# Nanobody design against a DUF6504 domain-containing protein from Arsenicicoccus

Target sequence: MRRCEDTIEVRYELRQEGRPVQFIWRGRLYDVRSVVDHWRERRPWWREVPDTRSITPADLEEEVWRVEAAPGRSGSLGVYDLAVRGSRWQLVRLSD

Starting nanobody, numbered sequentially along the chain: QVQLQESGGGLVQPGGSLRLSCSASGSISSFILMGWYRQALGKQRELVANILSESSIYYIDSVKGRFTISRDNAKNMVYLQMNSLKPEDTAVYFCNAQPAARSIGEPSDEYWGQGTQVTVSS

Computed backbone of the complex, before any changes:
Amino acid sequence: MRRCEDTIEVRYELRQEGRPVQFIWRGRLYDVRSVVDHWRERRPWWREVPDTRSITPADLEEEVWRVEAAPGRSGSLGVYDLAVRGSRWQLVRLSD
Amino acid sequence: QVQLQESGGGLVQPGGSLRLSCSASGSISSFILMGWYRQALGKQRELVANILSESSIYYIDSVKGRFTISRDNAKNMVYLQMNSLKPEDTAVYFCNAQPAARSIGEPSDEYWGQGTQVTVSS
């Protein structure tokens, strides 16, 4: 899969622990067709950690959703890794 | 369920400005991506700009800094302010709307206006 660090907007199901349904990437709406996997990843701590003692391990983790999605009804299906931390989502890897 | 009507196209000299308007009516859901596409003669339709909210706006590189998309939810209007127009901006401009899907596996619907001609004279 190719790497990416693009900020995205994600619509998710209210009762499914934030399971993504749609996202907007580079101005196009992608419909999530299926969820392939769901796990947690650690951010590279040597790059992002401020010099504070209040940072917990959870502050360095993000939740990742691997989804199959397409832009519209006739668009090509691809695989997308959508990462979330707090309320912020990023597209971090893709294979389209 | 959503009906779109464009207005504001016309003929303008290079460097000129136009403001396109899109009126939306019908059932409008809470997660509608709206925007503008254009199609030049002999070319494929291409995205110009999309807006979900004031904090979620996208432009293609060729129009950044010249075009501004905005939205008035109270009036169900989307606008495209086009400044510093160039001959290569000549096209039919289409309003587009995509409401929210209800669940995983349901593709969202897509609505189009009839288009409005923008011509930038040589």
């Amino acid at each position: 899969m190719r790497r990416c660090e693009d900020t995205i907007e994600v619509r998710y199901e209210l009762r499914q622990e934030g399971r993504p349904v749609q996202f907007i990437w580079r101005g196009r709406l992608y419909d999530v067709r299926s969820v392939v996997d769901h796990w947690r990843e650690r951010r590279p701590w040597w790059r992002e950690v401020p010099d504070t003692r209040s940072i917990t391990p959870a502050d360095l983790e993000e939740e990742v959703w691997r989804v199959e999605a397409a832009p519209g009804r006739s668009g090509s299906l691809g695989v997308y890794d959508l990462a979330v931390r707090g309320s912020r989502w990023q597209l971090v890897r893709l294979s389209d | 369920q959503v009906q779109l009507q464009e207005s504001g196209g016309g003929l303008v000299q290079p460097g000129g400005s136009l403001r396109l308007s899109c009126s939306a009516s019908g059932s409008i859901s809470s997660f509608i991506l709206m925007g503008w596409y254009r199609q030049a003669l002999g070319k494929q339709r291409e995205l110009v700009a999309n807006i979900l909210s004031e904090s979620s706006i996208y432009y293609i590189d060729s129009v950044k800094g010249r075009f501004t998309i905005s939205r008035d939810n109270a009036k169900n209007m989307v606008y495209l302010q086009m400044n510093s127009l160039k001959p290569e901006d000549t096209a039919v401009y289409f309003c587009n709307a995509q409401p929210a899907a209800r669940s995983i596996g349901e593709p969202s619907d897509e609505y189009w206006g009839q288009g409005t001609q923008v011509t930038v004279s040589s």

Every structure and binding outcome described here was computed rather than measured.

## 1. L33Q + S56H

The predicted effect of L33Q + S56H was a large loss of binding relative to the starting design, the first incumbent. The binder's Leu33 in CDR1 had rested against the target's Ile24 and Leu29, and its Ser56 in CDR2 against the target's Glu9. The mutant could not be placed reliably. A polar amide may have suited that hydrophobic patch poorly, but the mutations were not separated.

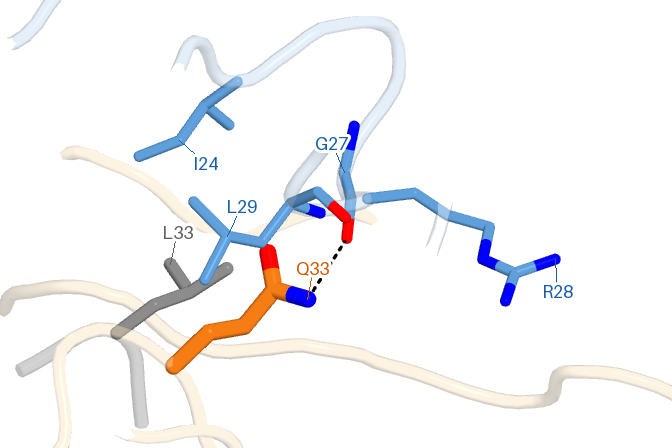
L33Q near the target's Ile24 and Leu29, with the old side chain gray, the new one orange and target residues blue. The close-ups each come from a single predicted structure, whose polar contacts are dashed; the text follows the consensus of the predictions, so the two can differ.

## 2. N50P + S108I

N50P + S108I was computed to be strongly unfavorable, and no dependable binding arrangement emerged. The binder's Asn50 in CDR2 had hydrogen-bonded to the backbone of the target's Gly27, and its Ser108 in CDR3 to the target's Asp31. Neither replacement side chain can form hydrogen bonds, and proline may also have distorted the binder's backbone.

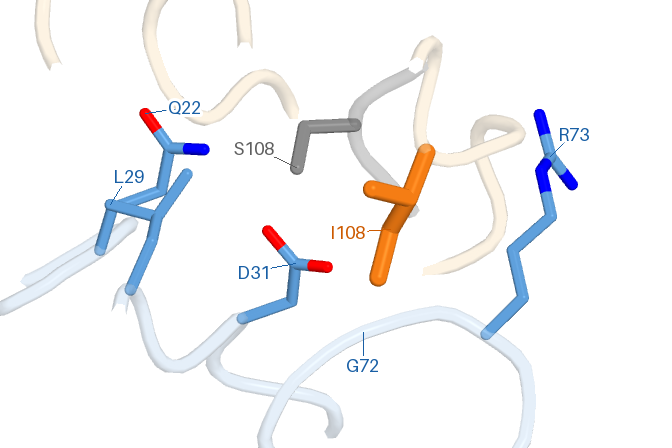
S108I laid onto the earlier pose, near the target's Gln22, Leu29 and Asp31.

## 3. Q98N + P107G

Q98N + P107G came out level with the incumbent in the predictions. In CDR3, the shorter Asn98 still reached the target's Leu29, whereas Gly107 only grazed the target's Asp31 and Arg73, the latter previously met by proline. The binder's Ile32 took over from Phe31 against the target's Arg11, and its Pro99 backbone bonded to the target's Gln22, perhaps compensating.

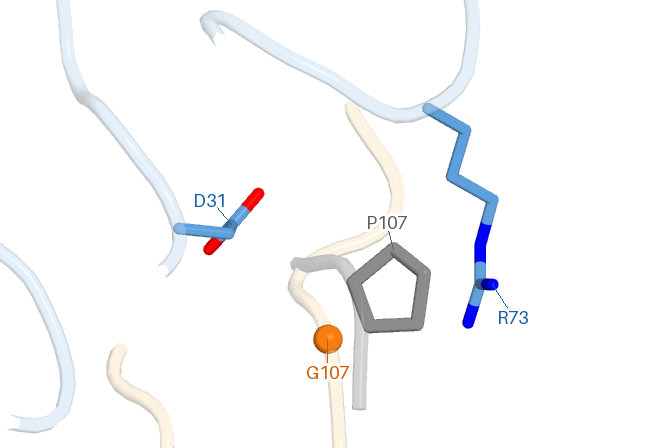
P107G beside the target's Asp31 and Arg73.

## 4. I32Y

I32Y was predicted to improve binding and became the incumbent. The binder's Ile32 in CDR1 had lacked any steady contact, whereas tyrosine lay against the target's Arg11, Ile24 and Leu29, with the binder's Phe31 giving up Arg11. A long aromatic side chain plausibly suited a surface combining arginine with aliphatic residues. The binder's Pro107 also reached the target's Arg33, and its Ser108 hydrogen-bonded to the target's Gln22.

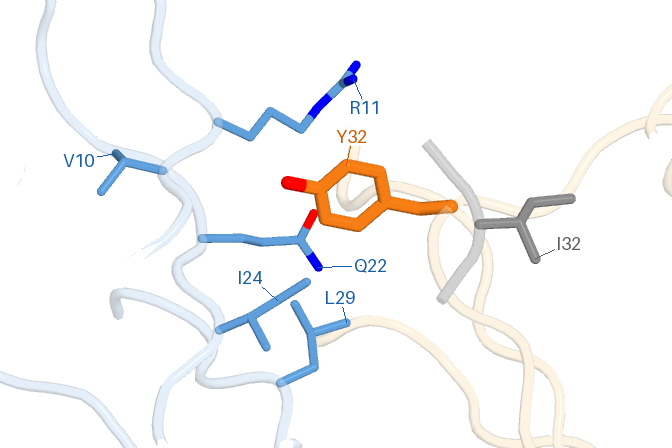
I32Y near the target's Arg11, Ile24 and Leu29.

## 5. L33S + N50R

The modelling found L33S + N50R highly unfavorable and could not settle on a complex. Serine removed most of the side chain that had met the target's Ile24, while a long, charged arginine replaced the compact amide bonded to the target's Gly27 backbone. Either could have been responsible.

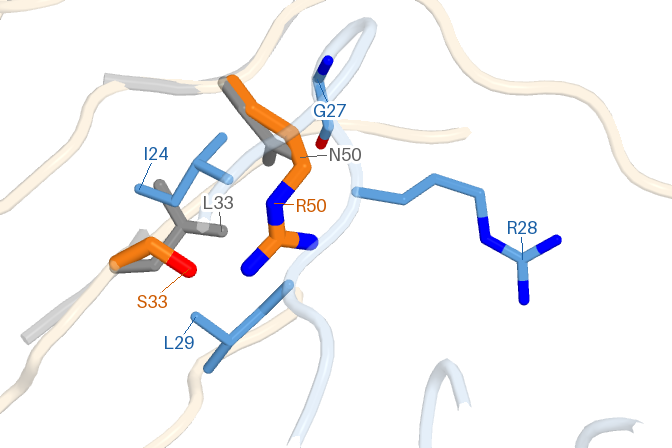
L33S + N50R laid onto the earlier pose, near the target's Ile24, Gly27 and Leu29.

## 6. L33W + A101Y

If tested, L33W + A101Y would be expected to fall far behind the incumbent. The binder's Leu33 had touched the target's Ile24, and its Ala101 in CDR3 had sat against the target's Gln22, hydrogen-bonding through its backbone. With large rings at both positions, no trustworthy placement appeared. Crowding was plausible, although neither mutation could be singled out.

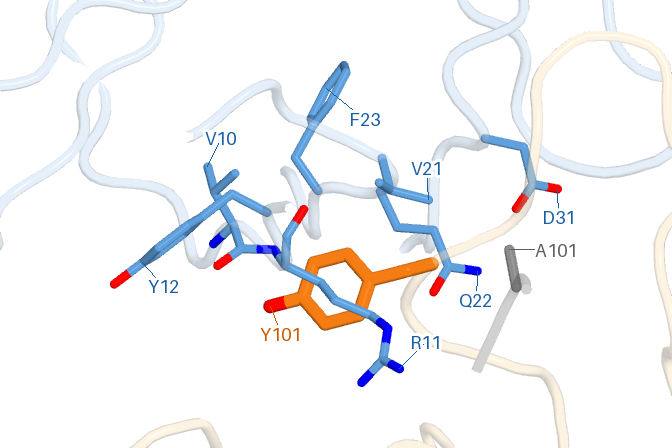
A101Y laid onto the earlier pose, near the target's Arg11, Val21 and Gln22.

## 7. L52F

L52F reduced predicted binding. In CDR2, phenylalanine touched the same target residues as leucine had, Glu9 and Ile24, so the contacts did not explain the loss. The rigid ring may simply have fitted less well.

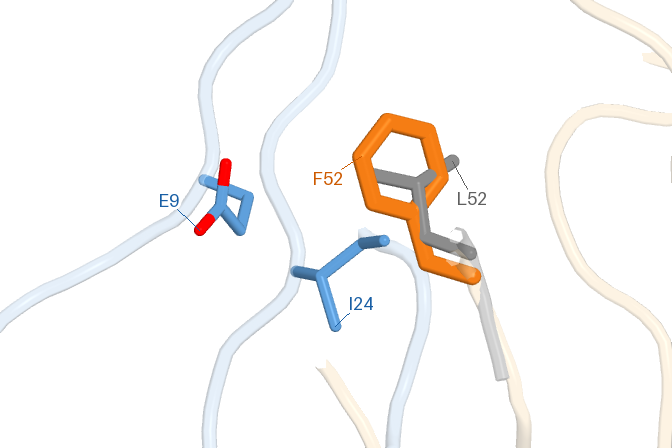
L52F beside the target's Glu9 and Ile24.

## 8. Y32F

Y32F was unfavorable in the modelling. Without the hydroxyl, the binder's residue 32 no longer held steadily against the target's Arg11, Ile24 or Leu29, although its Ser56 gained a hydrogen bond to the target's Glu9. Since isoleucine had also failed to engage, hydrophobicity alone seemed insufficient. The hydroxyl may have helped seat the ring, though no hydrogen bond from it was seen.

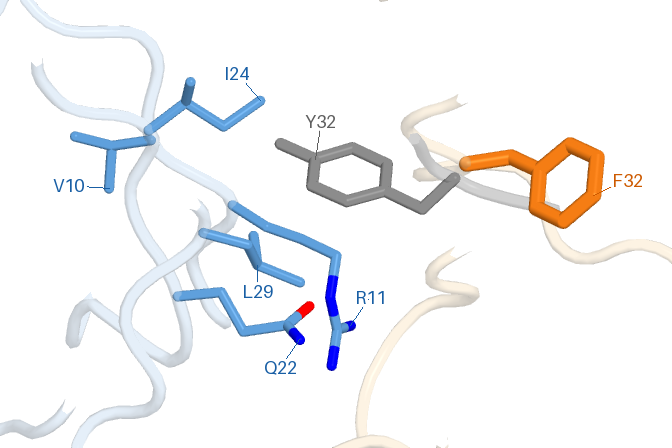
Y32F near the target's Arg11, Ile24 and Leu29.

## 9. A101V + P107I

A101V + P107I came out ahead in the predictions and became the incumbent. The binder's Val101 stayed against the target's Gln22, with backbone hydrogen bonds to both Gln22 and Arg11. Its Ile107 lay along the target's Arg33 and Arg73, giving up proline's contact with Asp31 and backbone bond to Arg73.

The binder's Ile104 also reached the target's Ser34, while its Ser108 lost side-chain hydrogen bonds to the target's Gln22 and Asp31. Better nonpolar packing may have outweighed those losses, but the credit belonged to the pair.

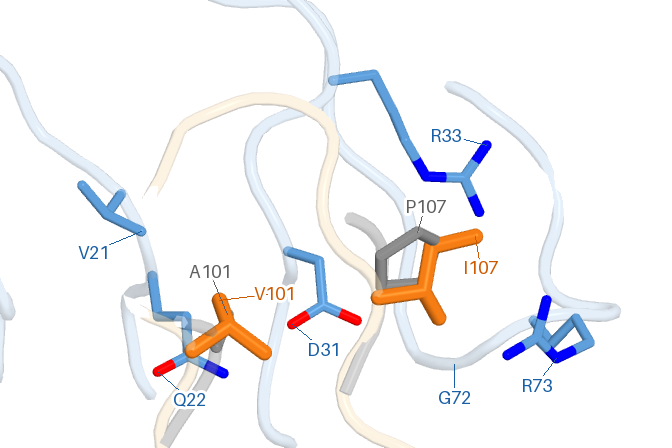
A101V + P107I near the target's Gln22, Arg33 and Arg73.

## 10. I107G

I107G sharply reduced predicted binding and left the nanobody's position uncertain. Glycine offered nothing to cover the aliphatic stems of the target's Arg33 and Arg73, and may have loosened CDR3. It had been tolerated alongside Q98N in mutant 3, so its cost apparently depended on the surrounding sequence and the residue it replaced.

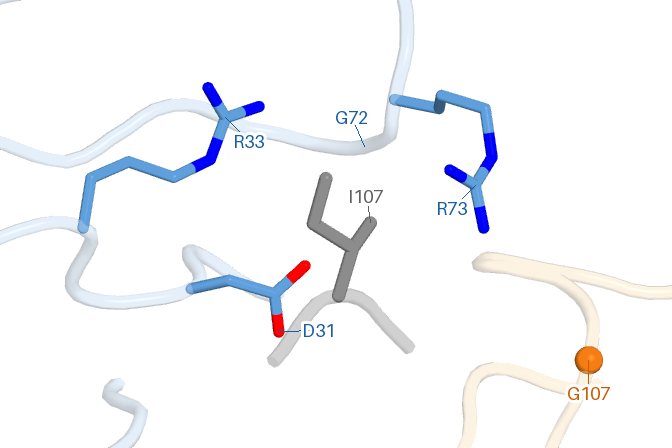
I107G laid onto the earlier pose, near the target's Arg33 and Arg73.

## 11. I104L

I104L had essentially no computed effect on binding. This CDR3 position stayed against the target's Arg19, Val32 and Ser34, traded Val21 for Val35, and gained a backbone hydrogen bond to the target's Glu13. The partly hydrophobic site seemed to accept either isomer.

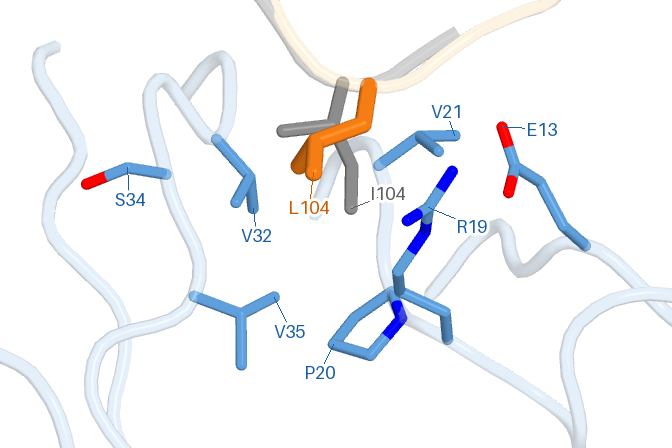
I104L among the target's Glu13, Arg19, Val21, Val32, Ser34 and Val35.

## 12. I107E

I107E was predicted to trail the incumbent by a wide margin, with no convincing complex. Glutamate might seem a natural partner for the target's Arg33 and Arg73, but the result suggested that isoleucine's nonpolar contact with them mattered more than opposite charge. The target's nearby Asp31 could also have repelled it.

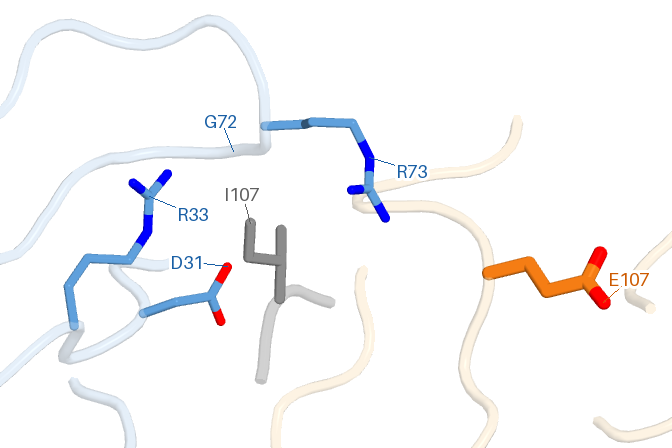
I107E laid onto the earlier pose, near the target's Asp31, Arg33 and Arg73.

## 13. D109F

D109F weakened predicted binding. The binder's Asp109 in CDR3 had formed a salt bridge with the target's Arg73, and phenylalanine found no lasting partner. The binder's Tyr32 also came away from the target's Arg11, Ile24 and Leu29, while its Phe31 backbone bonded to Arg11. The salt bridge may therefore have steadied the wider interface.

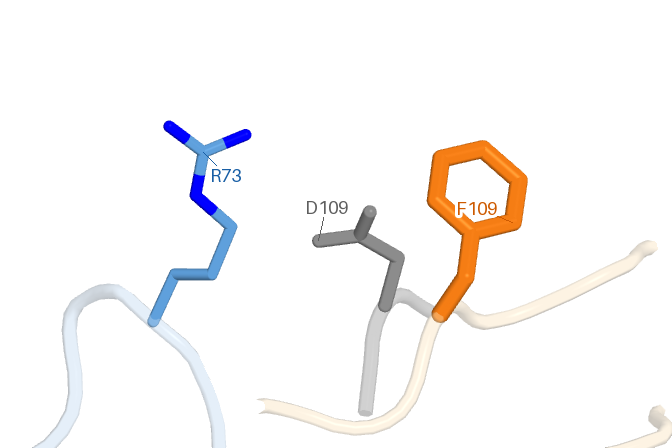
D109F near the target's Arg73.

## 14. S108T

S108T was neutral in the modelling. The binder's Thr108 kept the backbone hydrogen bond to the target's Asp31 and added side-chain contact with Asp31 and Leu29. There was apparently room for a methyl group, but little to gain from it.

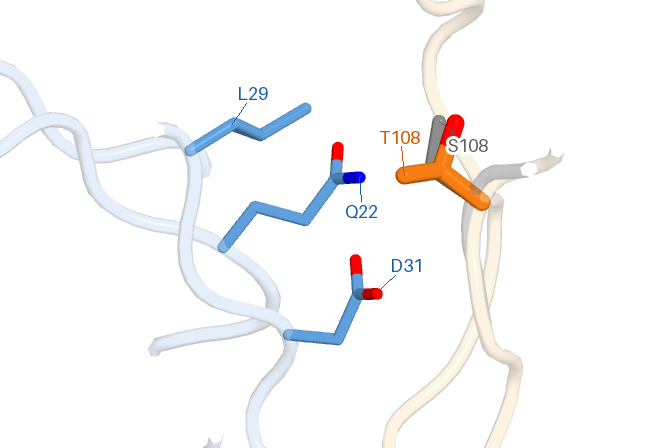
S108T beside the target's Leu29 and Asp31.

## 15. A100Q + V101Y

A100Q + V101Y finished far behind the incumbent in predicted binding. In CDR3, Gln100 touched the target's Arg11 as alanine had. Tyr101 hydrogen-bonded to the target's Asp31 and the backbone of its Val21 and Val32, but lost the backbone bond to Gln22. The binder's Ser108 regained hydrogen bonds, and its Ile104 left the target's Ser34. The contacts did not explain so large a decline, though burying extra polar groups or straining the loop could have contributed.

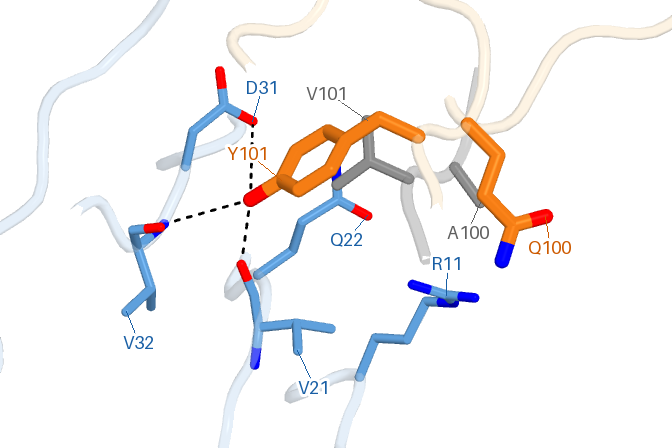
A100Q + V101Y near the target's Arg11, Val21, Gln22, Asp31 and Val32.

## 16. L33I

L33I did essentially nothing to predicted binding. Isoleucine met the target's Ile24 and Leu29 just as leucine had. This was consistent with a preference for medium-sized aliphatic side chains, although glutamine, serine and tryptophan had been tried only alongside other mutations.

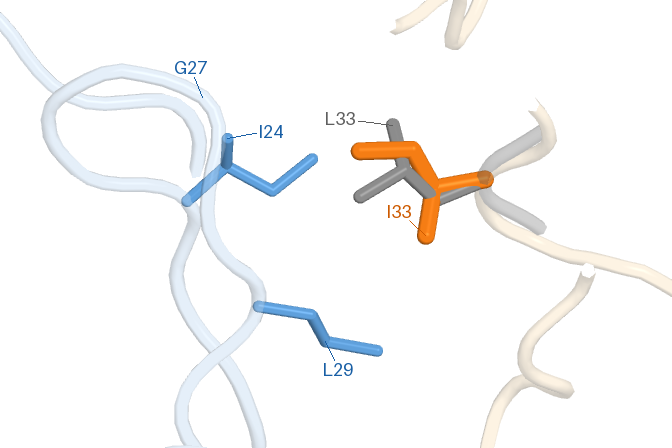
L33I beside the target's Ile24 and Leu29.

## 17. Q98V + V101E

Q98V + V101E was predicted to be very unfavorable, and the nanobody shifted on the target. The binder's Val98 still met the target's Leu29, but its Glu101 lost the backbone bonds to the target's Arg11 and Gln22 and merely brushed Arg11. The binder's Tyr32 left the target's Leu29, and its Ile104 left the target's Arg19. A charge at position 101 may have been hard to accommodate, though it was not tested alone.

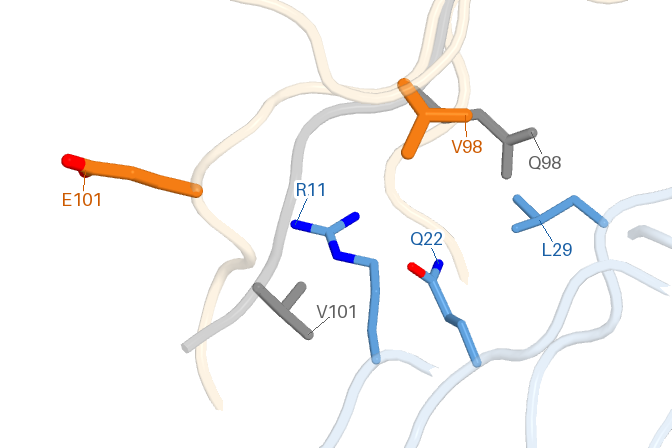
Q98V + V101E near the target's Arg11, Gln22 and Leu29, with the old binder laid onto the new pose.

## 18. I104V

I104V moved ahead in predicted binding and became the incumbent. Despite being smaller, the binder's Val104 kept the target's Arg19, Val21, Val32 and Ser34 and also reached Val35. It may have nestled in more closely than isoleucine or leucine, touching both Val21 and Val35 where each of those had managed only one.

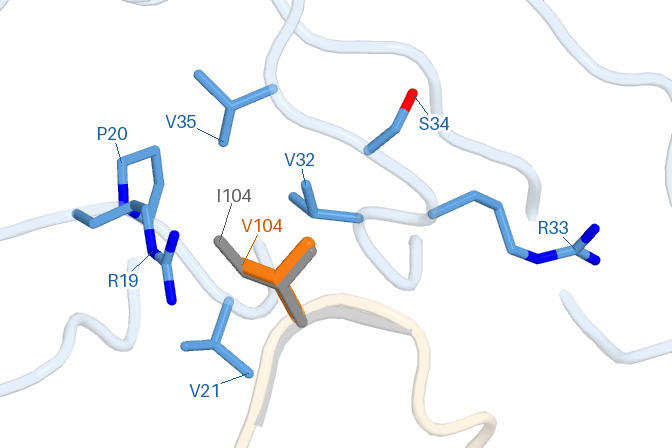
I104V among the target's Arg19, Val21, Val32, Ser34 and Val35.

## The resulting design

Mutant 18 was the best overall, carrying I32Y + A101V + I104V + P107I. Its interface was modelled with confidence, and its predicted binding was far better than the starting design's.

Final sequence: QVQLQESGGGLVQPGGSLRLSCSASGSISSFYLMGWYRQALGKQRELVANILSESSIYYIDSVKGRFTISRDNAKNMVYLQMNSLKPEDTAVYFCNAQPAVRSVGEISDEYWGQGTQVTVSS

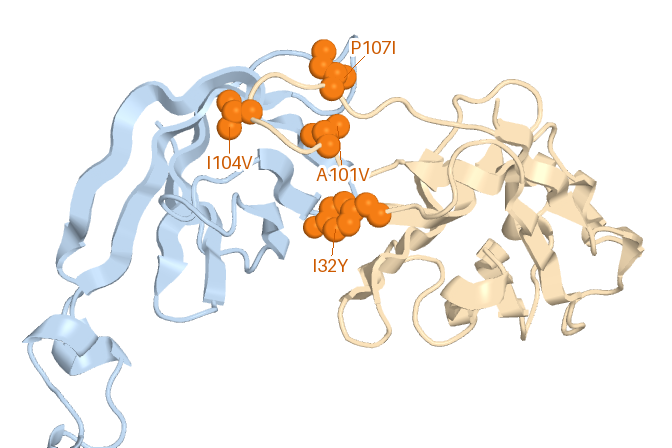
The final complex, with the target pale blue, the binder pale orange and side chains that differ from the start as orange spheres.

## What the predictions favored

In CDR1, the predictions favored tyrosine at binder position 32, across the target's Arg11, Ile24 and Leu29, with leucine or isoleucine at 33. In CDR2, they preferred leucine to phenylalanine at 52. The binder's Asn50 and Tyr58, with framework Leu47, met the target's Gly27 loop, but were never changed individually.

In CDR3, the preference was for compact nonpolar side chains: valine at 101 against the target's Gln22, valine at 104 among its Val21, Val32 and Val35, and isoleucine at 107 along its Arg33 and Arg73. The binder's Asp109 supplied a salt bridge to the target's Arg73, and serine or threonine served at 108. Backbone hydrogen bonds tied binder residue 101 to the target's Arg11 and Gln22, Gly105 to its Val32, and 108 to its Asp31.

The predictions argued against phenylalanine at binder positions 32, 52 or 109, and against replacing Ile107 with glycine or glutamate. On the weaker evidence of paired mutations, they also discouraged polar or bulky residues at 33, proline or arginine at 50, and tyrosine or glutamate at 101.